Let's begin on the surface that the binder covers. It belongs to the ATP synthase epsilon chain from Planctomycetia, and it is a face of beta strands, largely hydrophobic, with a few polar and charged side chains and a short adjoining loop. Against it lies a helical minibinder of 68 residues. Every structure and outcome you will meet here is computed, and nothing has been measured.

Here is the target: MSTASTSAPPPKKTLKLLVVTPEKVVLEEVVDFVALPLLDGELGVLPGHQPIVGRLSHGELRLRAGAVSRAYFVDGGFVQVKPGLVTVLTSRSMAASGIDPELAHRDLELAASRPAATLKDRQDKDRILARARALRRLAAKAAQRKSTST

And here is the starting binder: SDEALREIIREFLRAVVRQHPGKDPDDPEIAERIERLVSKGMAMHRHGKTLLEILLTVRKAINAALSQ

Structure prediction before any mutation:
Amino acid sequence: MSTASTSAPPPKKTLKLLVVTPEKVVLEEVVDFVALPLLDGELGVLPGHQPIVGRLSHGELRLRAGAVSRAYFVDGGFVQVKPGLVTVLTSRSMAASGIDPELAHRDLELAASRPAATLKDRQDKDRILARARALRRLAAKAAQRKSTST
Amino acid sequence: SDEALREIIREFLRAVVRQHPGKDPDDPEIAERIERLVSKGMAMHRHGKTLLEILLTVRKAINAALSQ
């Protein structure tokens, strides 16, 4: 390639993104970039990223496909990165634009009211609270974008 | 690693079981089925199957077993 004169650069490399829940494949799409919430921090994946397996936290999965950026909520699980392929396994995923802010608020209220009498109860409650807060943040972010686009 | 993949497959199958009303992934009979399917998934991995192919296959198998 570097020794040949051409009028166009080679096509950009992409990767296939799969998001899988116990019920279904939620998303199957060719993307340029994926950002994922891992337990130890955010991971950004570009084509050519080294293979990894990581454990997901709760929060925002962001993807870019050309000029389009989209966000999805993910609820724990795992990611596997392979050449050209990112597979996300999560217990729940939904498009950020589809999160009902009132439901997200109610989920947080229910989480906050959970009992914390035992260590296990406290650990469960903390996990559910963290998830509910992440969902509310994403819902608020999505709602804010709607209110500024007229 | 093989241990990371086993954990992924196991936790996926446990999550599928939780979606069936009245089914408990800690029930001994169900837990045994899960472990057999984990082994099947590992065999698929050794034959070059992708994680998606493995998960779809084991999901179909556990759903069929639980619907009886």
């Amino acid at each position: 390639m570097s020794t040949a004169s051409t009028s166009a650069p080679p096509p950009k490399k992409t990767l296939k993104l799969l998001v899988v829940t116990p019920e279904k494949v939620v998303l199957e799409e060719v993307v340029d970039f994926v950002a994922l919430p891992l337990l130890d921090g955010e991971l950004g994946v570009l084509p050519g990223h080294q293979p990894i397996v990581g454990r997901l936290s709760h929060g925002e999965l962001r993807l870019r496909a050309g000029a389009v950026s989209r966000a999805y909520f993910v609820d724990g699980g795992f990611v596997q990165v392979k050449p050209g392929l990112v597979t996300v396994l999560t217990s729940r995923s939904m498009a950020a634009s589809g999160i009902d802010p009132e439901l997200a608020h109610r989920d947080l209220e229910l989480a906050a009211s959970r009992p914390a009498a035992t260590l296990k109860d406290r650990q469960d409650k903390d996990r559910i609270l963290a998830r509910a807060r992440a969902l509310r943040r994403l819902a608020a972010k999505a709602a804010q974008r709607k209110s500024t686009s007229t | 690693s093989d241990e990371a993949l086993r954990e992924i497959i196991r936790e996926f199958l446990r999550a599928v079981v939780r979606q069936h009303p009245g089914k408990d992934p800690d029930d001994p009979e169900i837990a045994e089925r899960i472990e057999r399917l984990v082994s099947k998934g590992m065999a698929m991995h050794r034959h070059g199957k992708t994680l998606l192919e493995i998960l779809l296959t084991v999901r179909k198998a556990i759903n069929a077993a639980l619907s009886q």

The binder's first helix runs across target residues Val53, Arg55, Phe78 and Leu89 to the loop at Pro22 and Glu23. Its third helix adds contacts with the target's Leu18, Gln80 and Thr87. Each mutant is built from, and compared with, the best design so far, which I call the template. All swaps are in the binder.

We start with p.Phe12Leu, in the first helix, where the phenylalanine rests against the target's Pro22 and Leu89. With this swap, predicted binding suffers badly. The mutant has no reliable placement on the target, so we cannot read its new contacts. Leucine is still hydrophobic, but it may be too small to span those two residues as the ring does.

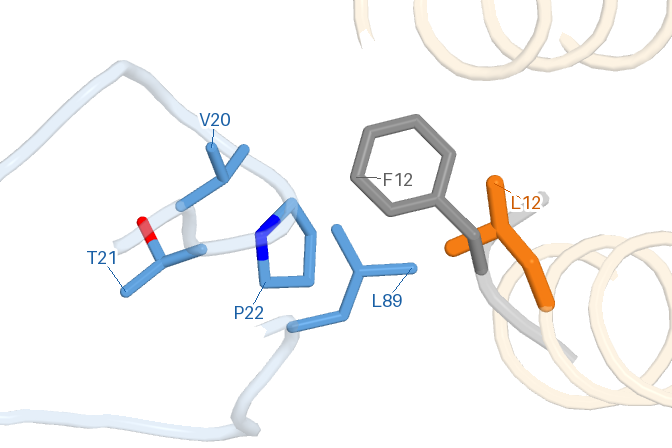
Here is p.Phe12Leu, with the old side chain in gray, the new one in orange, and target residues Val20, Thr21, Pro22 and Leu89 in blue. Here and below, any dashes link polar atoms that lie close in one sampled model; some don't hold up in repeat predictions, and the text doesn't count them.

Next comes p.Ala15Gly, which removes a methyl group that only grazes the target's Pro22. If this swap is made, binding is predicted to be better. Glycine makes the same glancing contact, so the contacts don't explain the gain. Gly15 goes into the template.

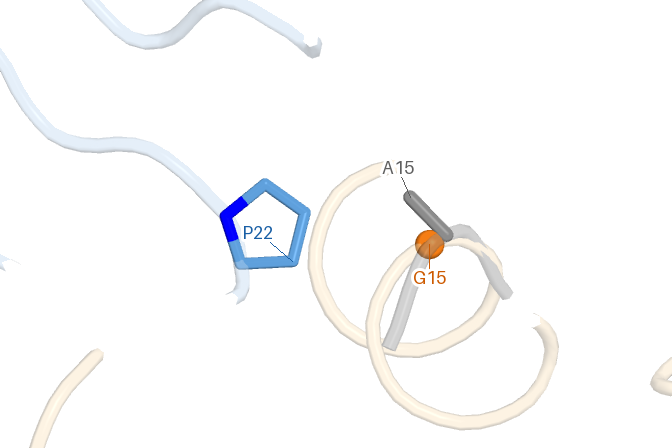
This is p.Ala15Gly beside the target's Pro22.

Now take p.Ala4Val together with p.Arg59Tyr. The alanine, in the first helix, sits against the target's Val53, and the arginine, in the third, hydrogen-bonds to the backbone of the target's Glu23. Once both are in the sequence, modelled affinity is much lower. No convincing complex emerges. Valine may crowd its neighbour, or tyrosine may miss the backbone bond, but we cannot separate the two.

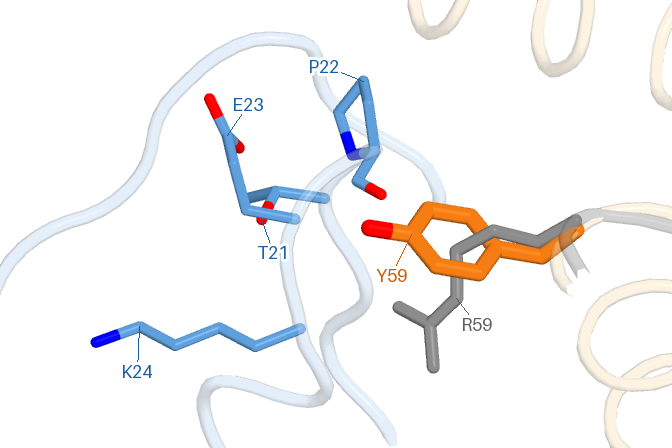
We see p.Arg59Tyr laid onto the template's pose, with target residues Thr21, Pro22, Glu23 and Lys24.

We return to p.Phe12Leu, now alongside Gly15, with the original ring still touching the target's Pro22 and Leu89. Given this swap, the mutant is expected to fall far short of the template. Its position is again uncertain, which suggests that the ring matters with either alanine or glycine at binder position 15.

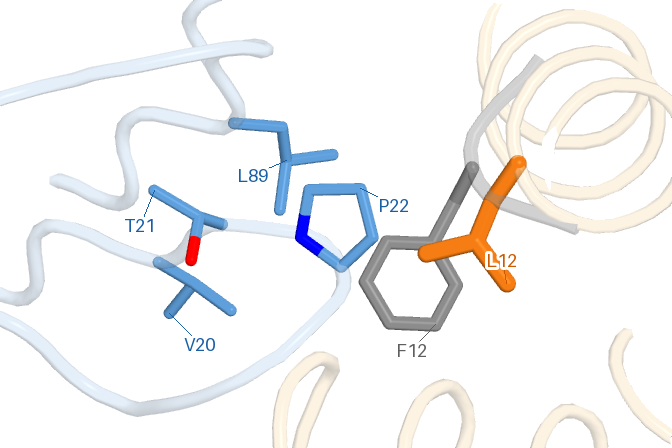
Target residues Val20, Thr21, Pro22 and Leu89 surround p.Phe12Leu.

Over in the third helix, p.Leu52Met changes a side chain that leans on the target's Leu18. The computed verdict is a large loss. The binder finds no dependable fit, perhaps because flexible, unbranched methionine cannot reproduce the compact shape of leucine.

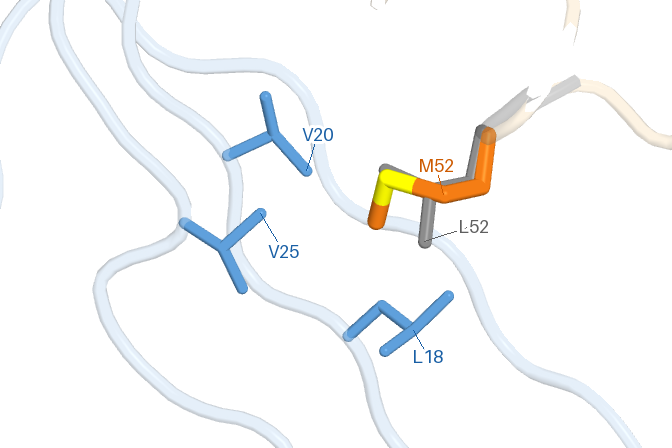
Here p.Leu52Met appears with target residues Leu18, Val20 and Val25.

At the same position, p.Leu52Trp offers the target's Leu18 a double ring in place of leucine. As for this swap, modelled binding suffers severely. There is no trustworthy arrangement to inspect. Tryptophan may be too bulky, and taken with methionine it suggests that shape matters here as well as hydrophobicity.

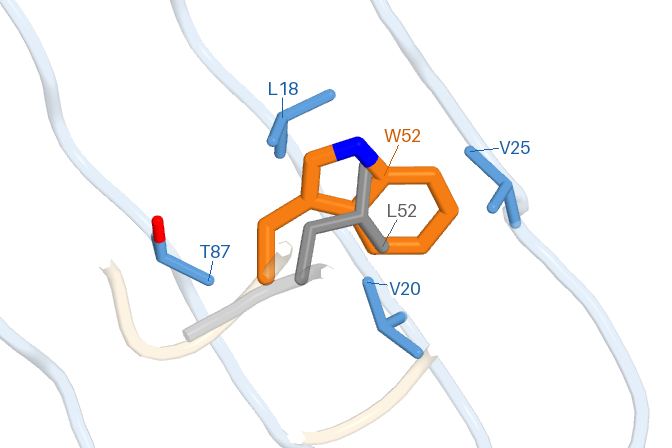
This view shows p.Leu52Trp with target residues Leu18, Val20, Val25 and Thr87.

The next mutant combines p.Glu7Arg and p.Gln19Asn in the first helix. The glutamate forms a salt bridge with the target's Arg55 and lies against its Phe78, while the glutamine touches and hydrogen-bonds to its Glu23. If both swaps are made, binding is expected to be far poorer. The complex is left unresolved. Arginine would face another positive charge, and asparagine has less reach than glutamine, so either could contribute.

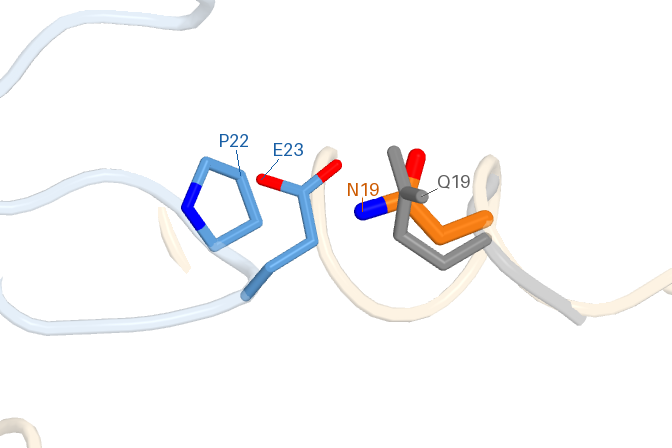
Laid onto the template's pose, p.Gln19Asn is shown with the target's Pro22 and Glu23.

Consider p.Glu11Arg with p.Leu52Asn, whose original residues contact the target's Phe78 and Leu18, respectively. With these in the sequence, predicted affinity drops steeply. The mutant has no well-defined seat on the target. A polar amide seems a poor partner for leucine, but the charge reversal comes with it, and neither can be singled out.

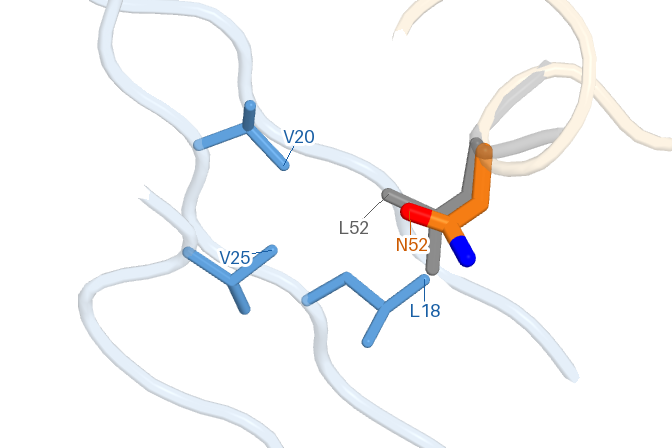
Here is p.Leu52Asn, overlaid on the template's pose, near target residues Leu18, Val20 and Val25.

With p.Glu7Asp, we shorten the side chain that meets the target's Arg55 and Phe78 while keeping its charge. Given this change, the mutant is predicted to bind far less well than the template. No reliable docking results. I infer that charge alone is insufficient, and that glutamate's extra methylene helps it reach the arginine while lying along the ring.

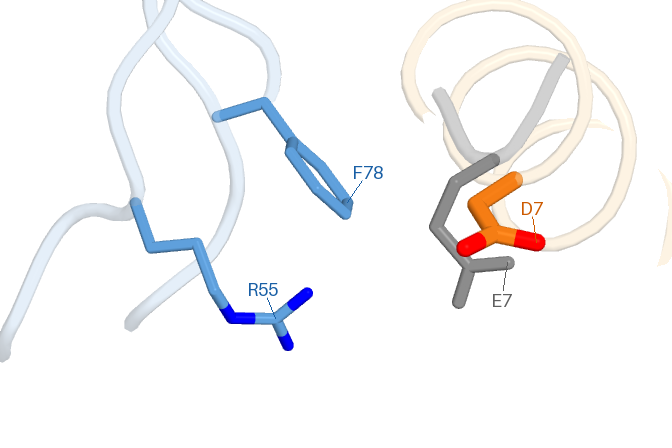
The target's Arg55 and Phe78 are drawn beside p.Glu7Asp.

Back in the third helix, p.Leu51Met replaces a leucine nestled against the target's Gln80 and Thr87. The predicted verdict is a loss. Methionine only brushes Gln80, and the Thr87 contact is gone. Even polar residues offer carbon surfaces for packing, and branched leucine appears to fit these better.

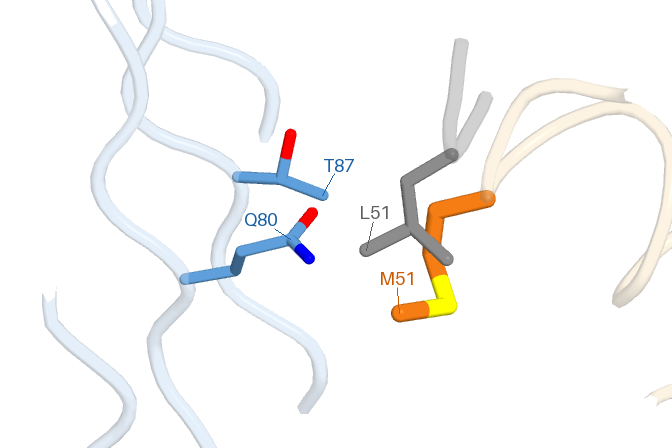
We see p.Leu51Met with the target's Gln80 and Thr87.

Now p.Glu7His and p.Leu51Arg arrive together, replacing the partner of the target's Arg55 and Phe78 and the partner of its Gln80 and Thr87. For this pair, computed binding suffers greatly. The binder cannot be placed with any assurance. Histidine would give up the salt bridge, and arginine would put a long, charged chain into leucine's space, though their shares in the result are unknown.

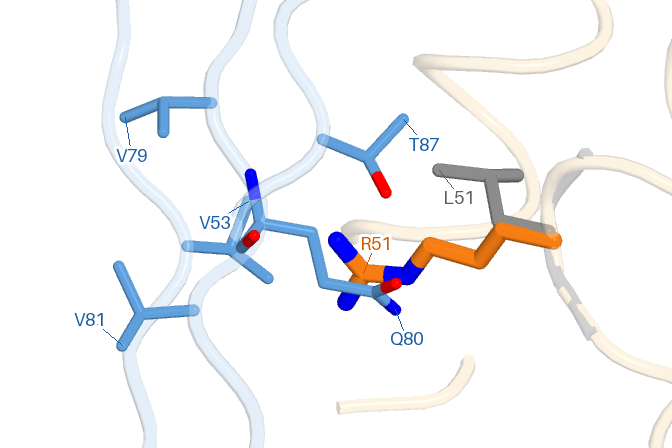
On the template's pose, p.Leu51Arg appears among target residues Val53, Val79, Gln80, Val81 and Thr87.

What about p.Glu7Arg alone, at the glutamate that contacts the target's Arg55 and Phe78? If only this swap is made, binding is predicted to be much poorer. No credible bound arrangement appears, plausibly because attraction to Arg55 becomes repulsion. This swap is therefore enough for a large loss, which leaves the effect of its earlier companion, p.Gln19Asn, an open question.

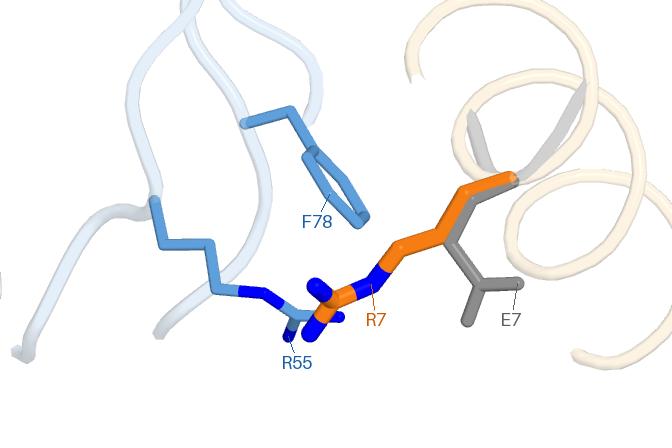
This is p.Glu7Arg laid onto the template's pose, with the target's Arg55 and Phe78.

Then p.Leu51Phe puts an aromatic ring where leucine meets the target's Gln80 and Thr87. Once it is in the sequence, expected affinity is far lower. The fit is too uncertain to yield contacts. The rigid ring may not be accommodated, and, as with methionine, being hydrophobic does not seem to make up for a different shape.

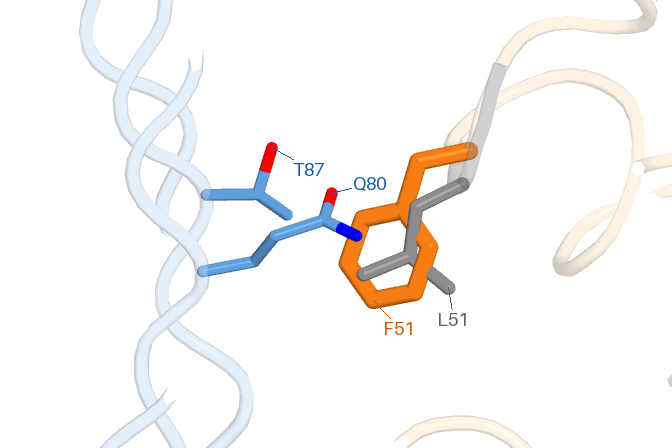
Overlaid on the template's pose, p.Leu51Phe sits by the target's Gln80 and Thr87.

We move to p.Gln19Arg, at the glutamine that touches and hydrogen-bonds to the target's Glu23. Given this swap, the mutant is expected to surpass the template by a wide margin. Arginine lies against the target's Pro22 and Glu23, forms a salt bridge with that glutamate, and hydrogen-bonds to the backbone of the target's Ser91. Its positive charge and longer reach probably both help. Arg19 joins Gly15 in the template.

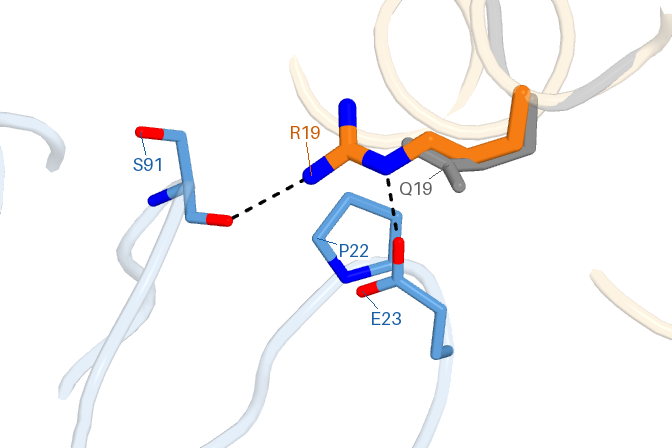
Here is p.Gln19Arg with target residues Pro22, Glu23 and Ser91.

In p.Phe12Thr, a small polar residue replaces the ring that contacts the target's Pro22 and Leu89. Here, predicted binding suffers heavily. No clear binding position is found. Like leucine, threonine presumably supplies too little hydrophobic surface to stand in for phenylalanine.

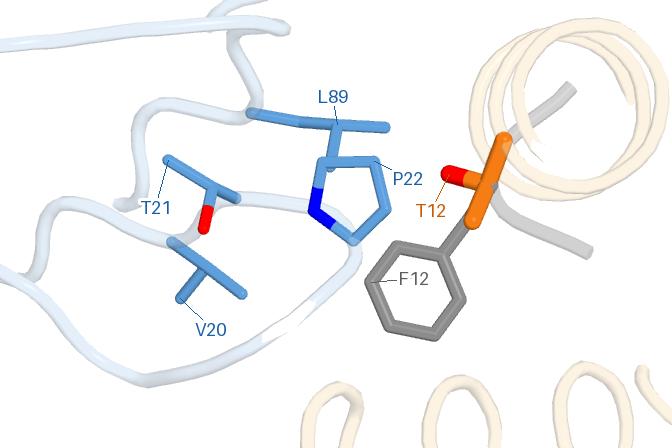
This view shows p.Phe12Thr with target residues Val20, Thr21, Pro22 and Leu89.

Next, p.Glu11Asp trims a glutamate that rests on the target's Phe78. If we make this swap, modelled binding is far weaker. The mutant's placement is unreliable. Since the charge is unchanged, the glutamate's longer carbon stem may be what matters against the ring, although aspartate is also less favorable in a helix.

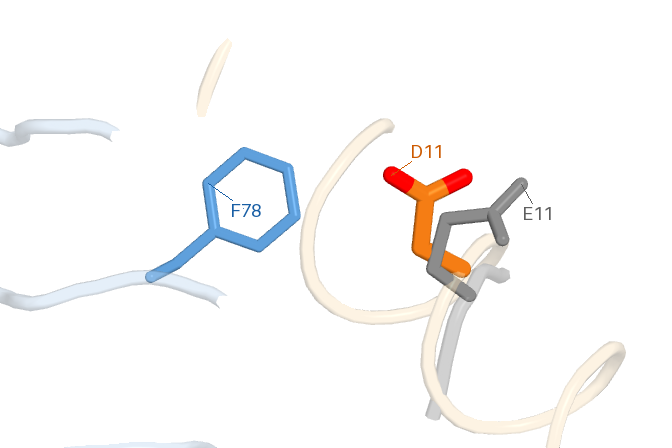
The target's Phe78 is shown beside p.Glu11Asp.

One turn earlier in that helix, p.Ile8Tyr replaces an isoleucine tucked against the target's Phe78 and Leu89. With tyrosine in the sequence, computed affinity is much lower. We get no dependable picture of the complex. A rigid ring tipped with a hydroxyl may be hard to bury in this hydrophobic patch.

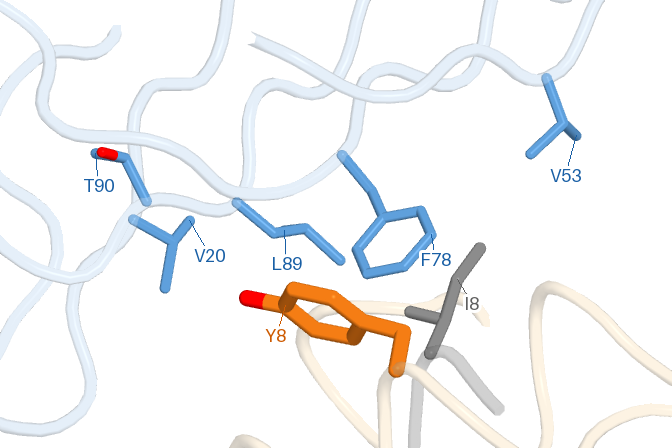
We see p.Ile8Tyr among target residues Val20, Val53, Phe78, Leu89 and Thr90.

Now take p.Leu5Gln with p.Ile8Met. The leucine has no consistent contact with the target, while the isoleucine touches its Phe78 and Leu89. Given both swaps, the mutant is expected to bind better than the template. The binder's Gln5 hydrogen-bonds to the target's Gln80, and its Met8 spreads across the target's Val53, Phe78, Gln80 and Leu89, although its Phe12 loses touch with Leu89. The gain could come from the new bond, the flexible packing, or both. Both swaps are carried forward.

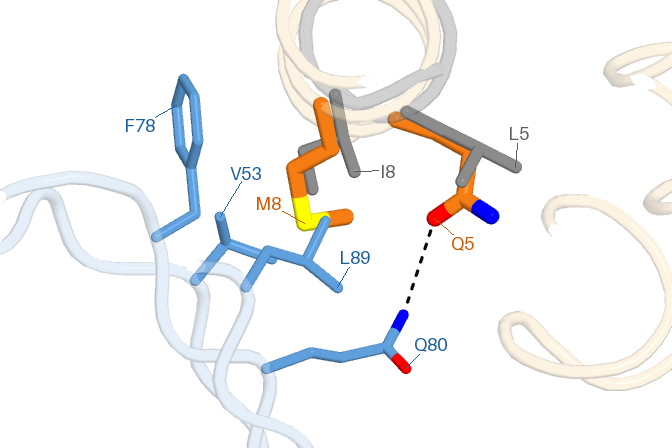
Here p.Ile8Met and p.Leu5Gln appear with target residues Val53, Phe78, Gln80 and Leu89.

That mutant is the best design overall, carrying p.Leu5Gln, p.Ile8Met, p.Ala15Gly and p.Gln19Arg. It is predicted to bind far better than the starting binder, and its interface is modelled with confidence.

Its sequence is: SDEAQREMIREFLRGVVRRHPGKDPDDPEIAERIERLVSKGMAMHRHGKTLLEILLTVRKAINAALSQ

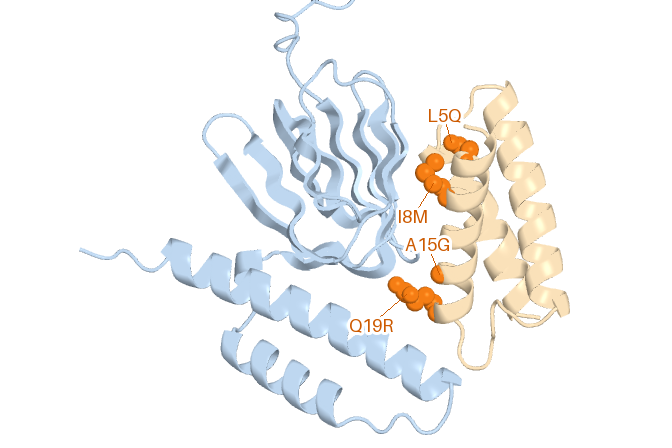
The whole final complex shows the target in pale blue and the binder in pale orange, with side chains that differ from the start as orange spheres.

So what does this target want from a binder? Along the binder's first helix, the predictions favor glutamate at position 7, pairing with the target's Arg55, and another at 11, with both lying against the target's Phe78. They favor phenylalanine at 12, against the target's Pro22, and a long, positive arginine at 19, reaching its Glu23 and the backbone of its Ser91. Hydrogen-bonding glutamine at 5 and flexible methionine at 8 are favored as a pair, and glycine at 15 for reasons the contacts don't reveal.

On the third helix, the predictions favor leucine at both 51 and 52. The binder's Ala4, Val16 and Leu55 complete the hydrophobic contact and its Arg59 holds the backbone of the target's loop, though none of these is tested alone.

What the predictions disfavor is shortening either glutamate, reversing the charge at 7, shrinking the side chain at 12, putting tyrosine at 8, or trading the leucines at 51 and 52 for methionine or a bulky ring. On this surface, keeping a side chain's charge or hydrophobicity does not appear to be enough, because its length and shape have to fit as well.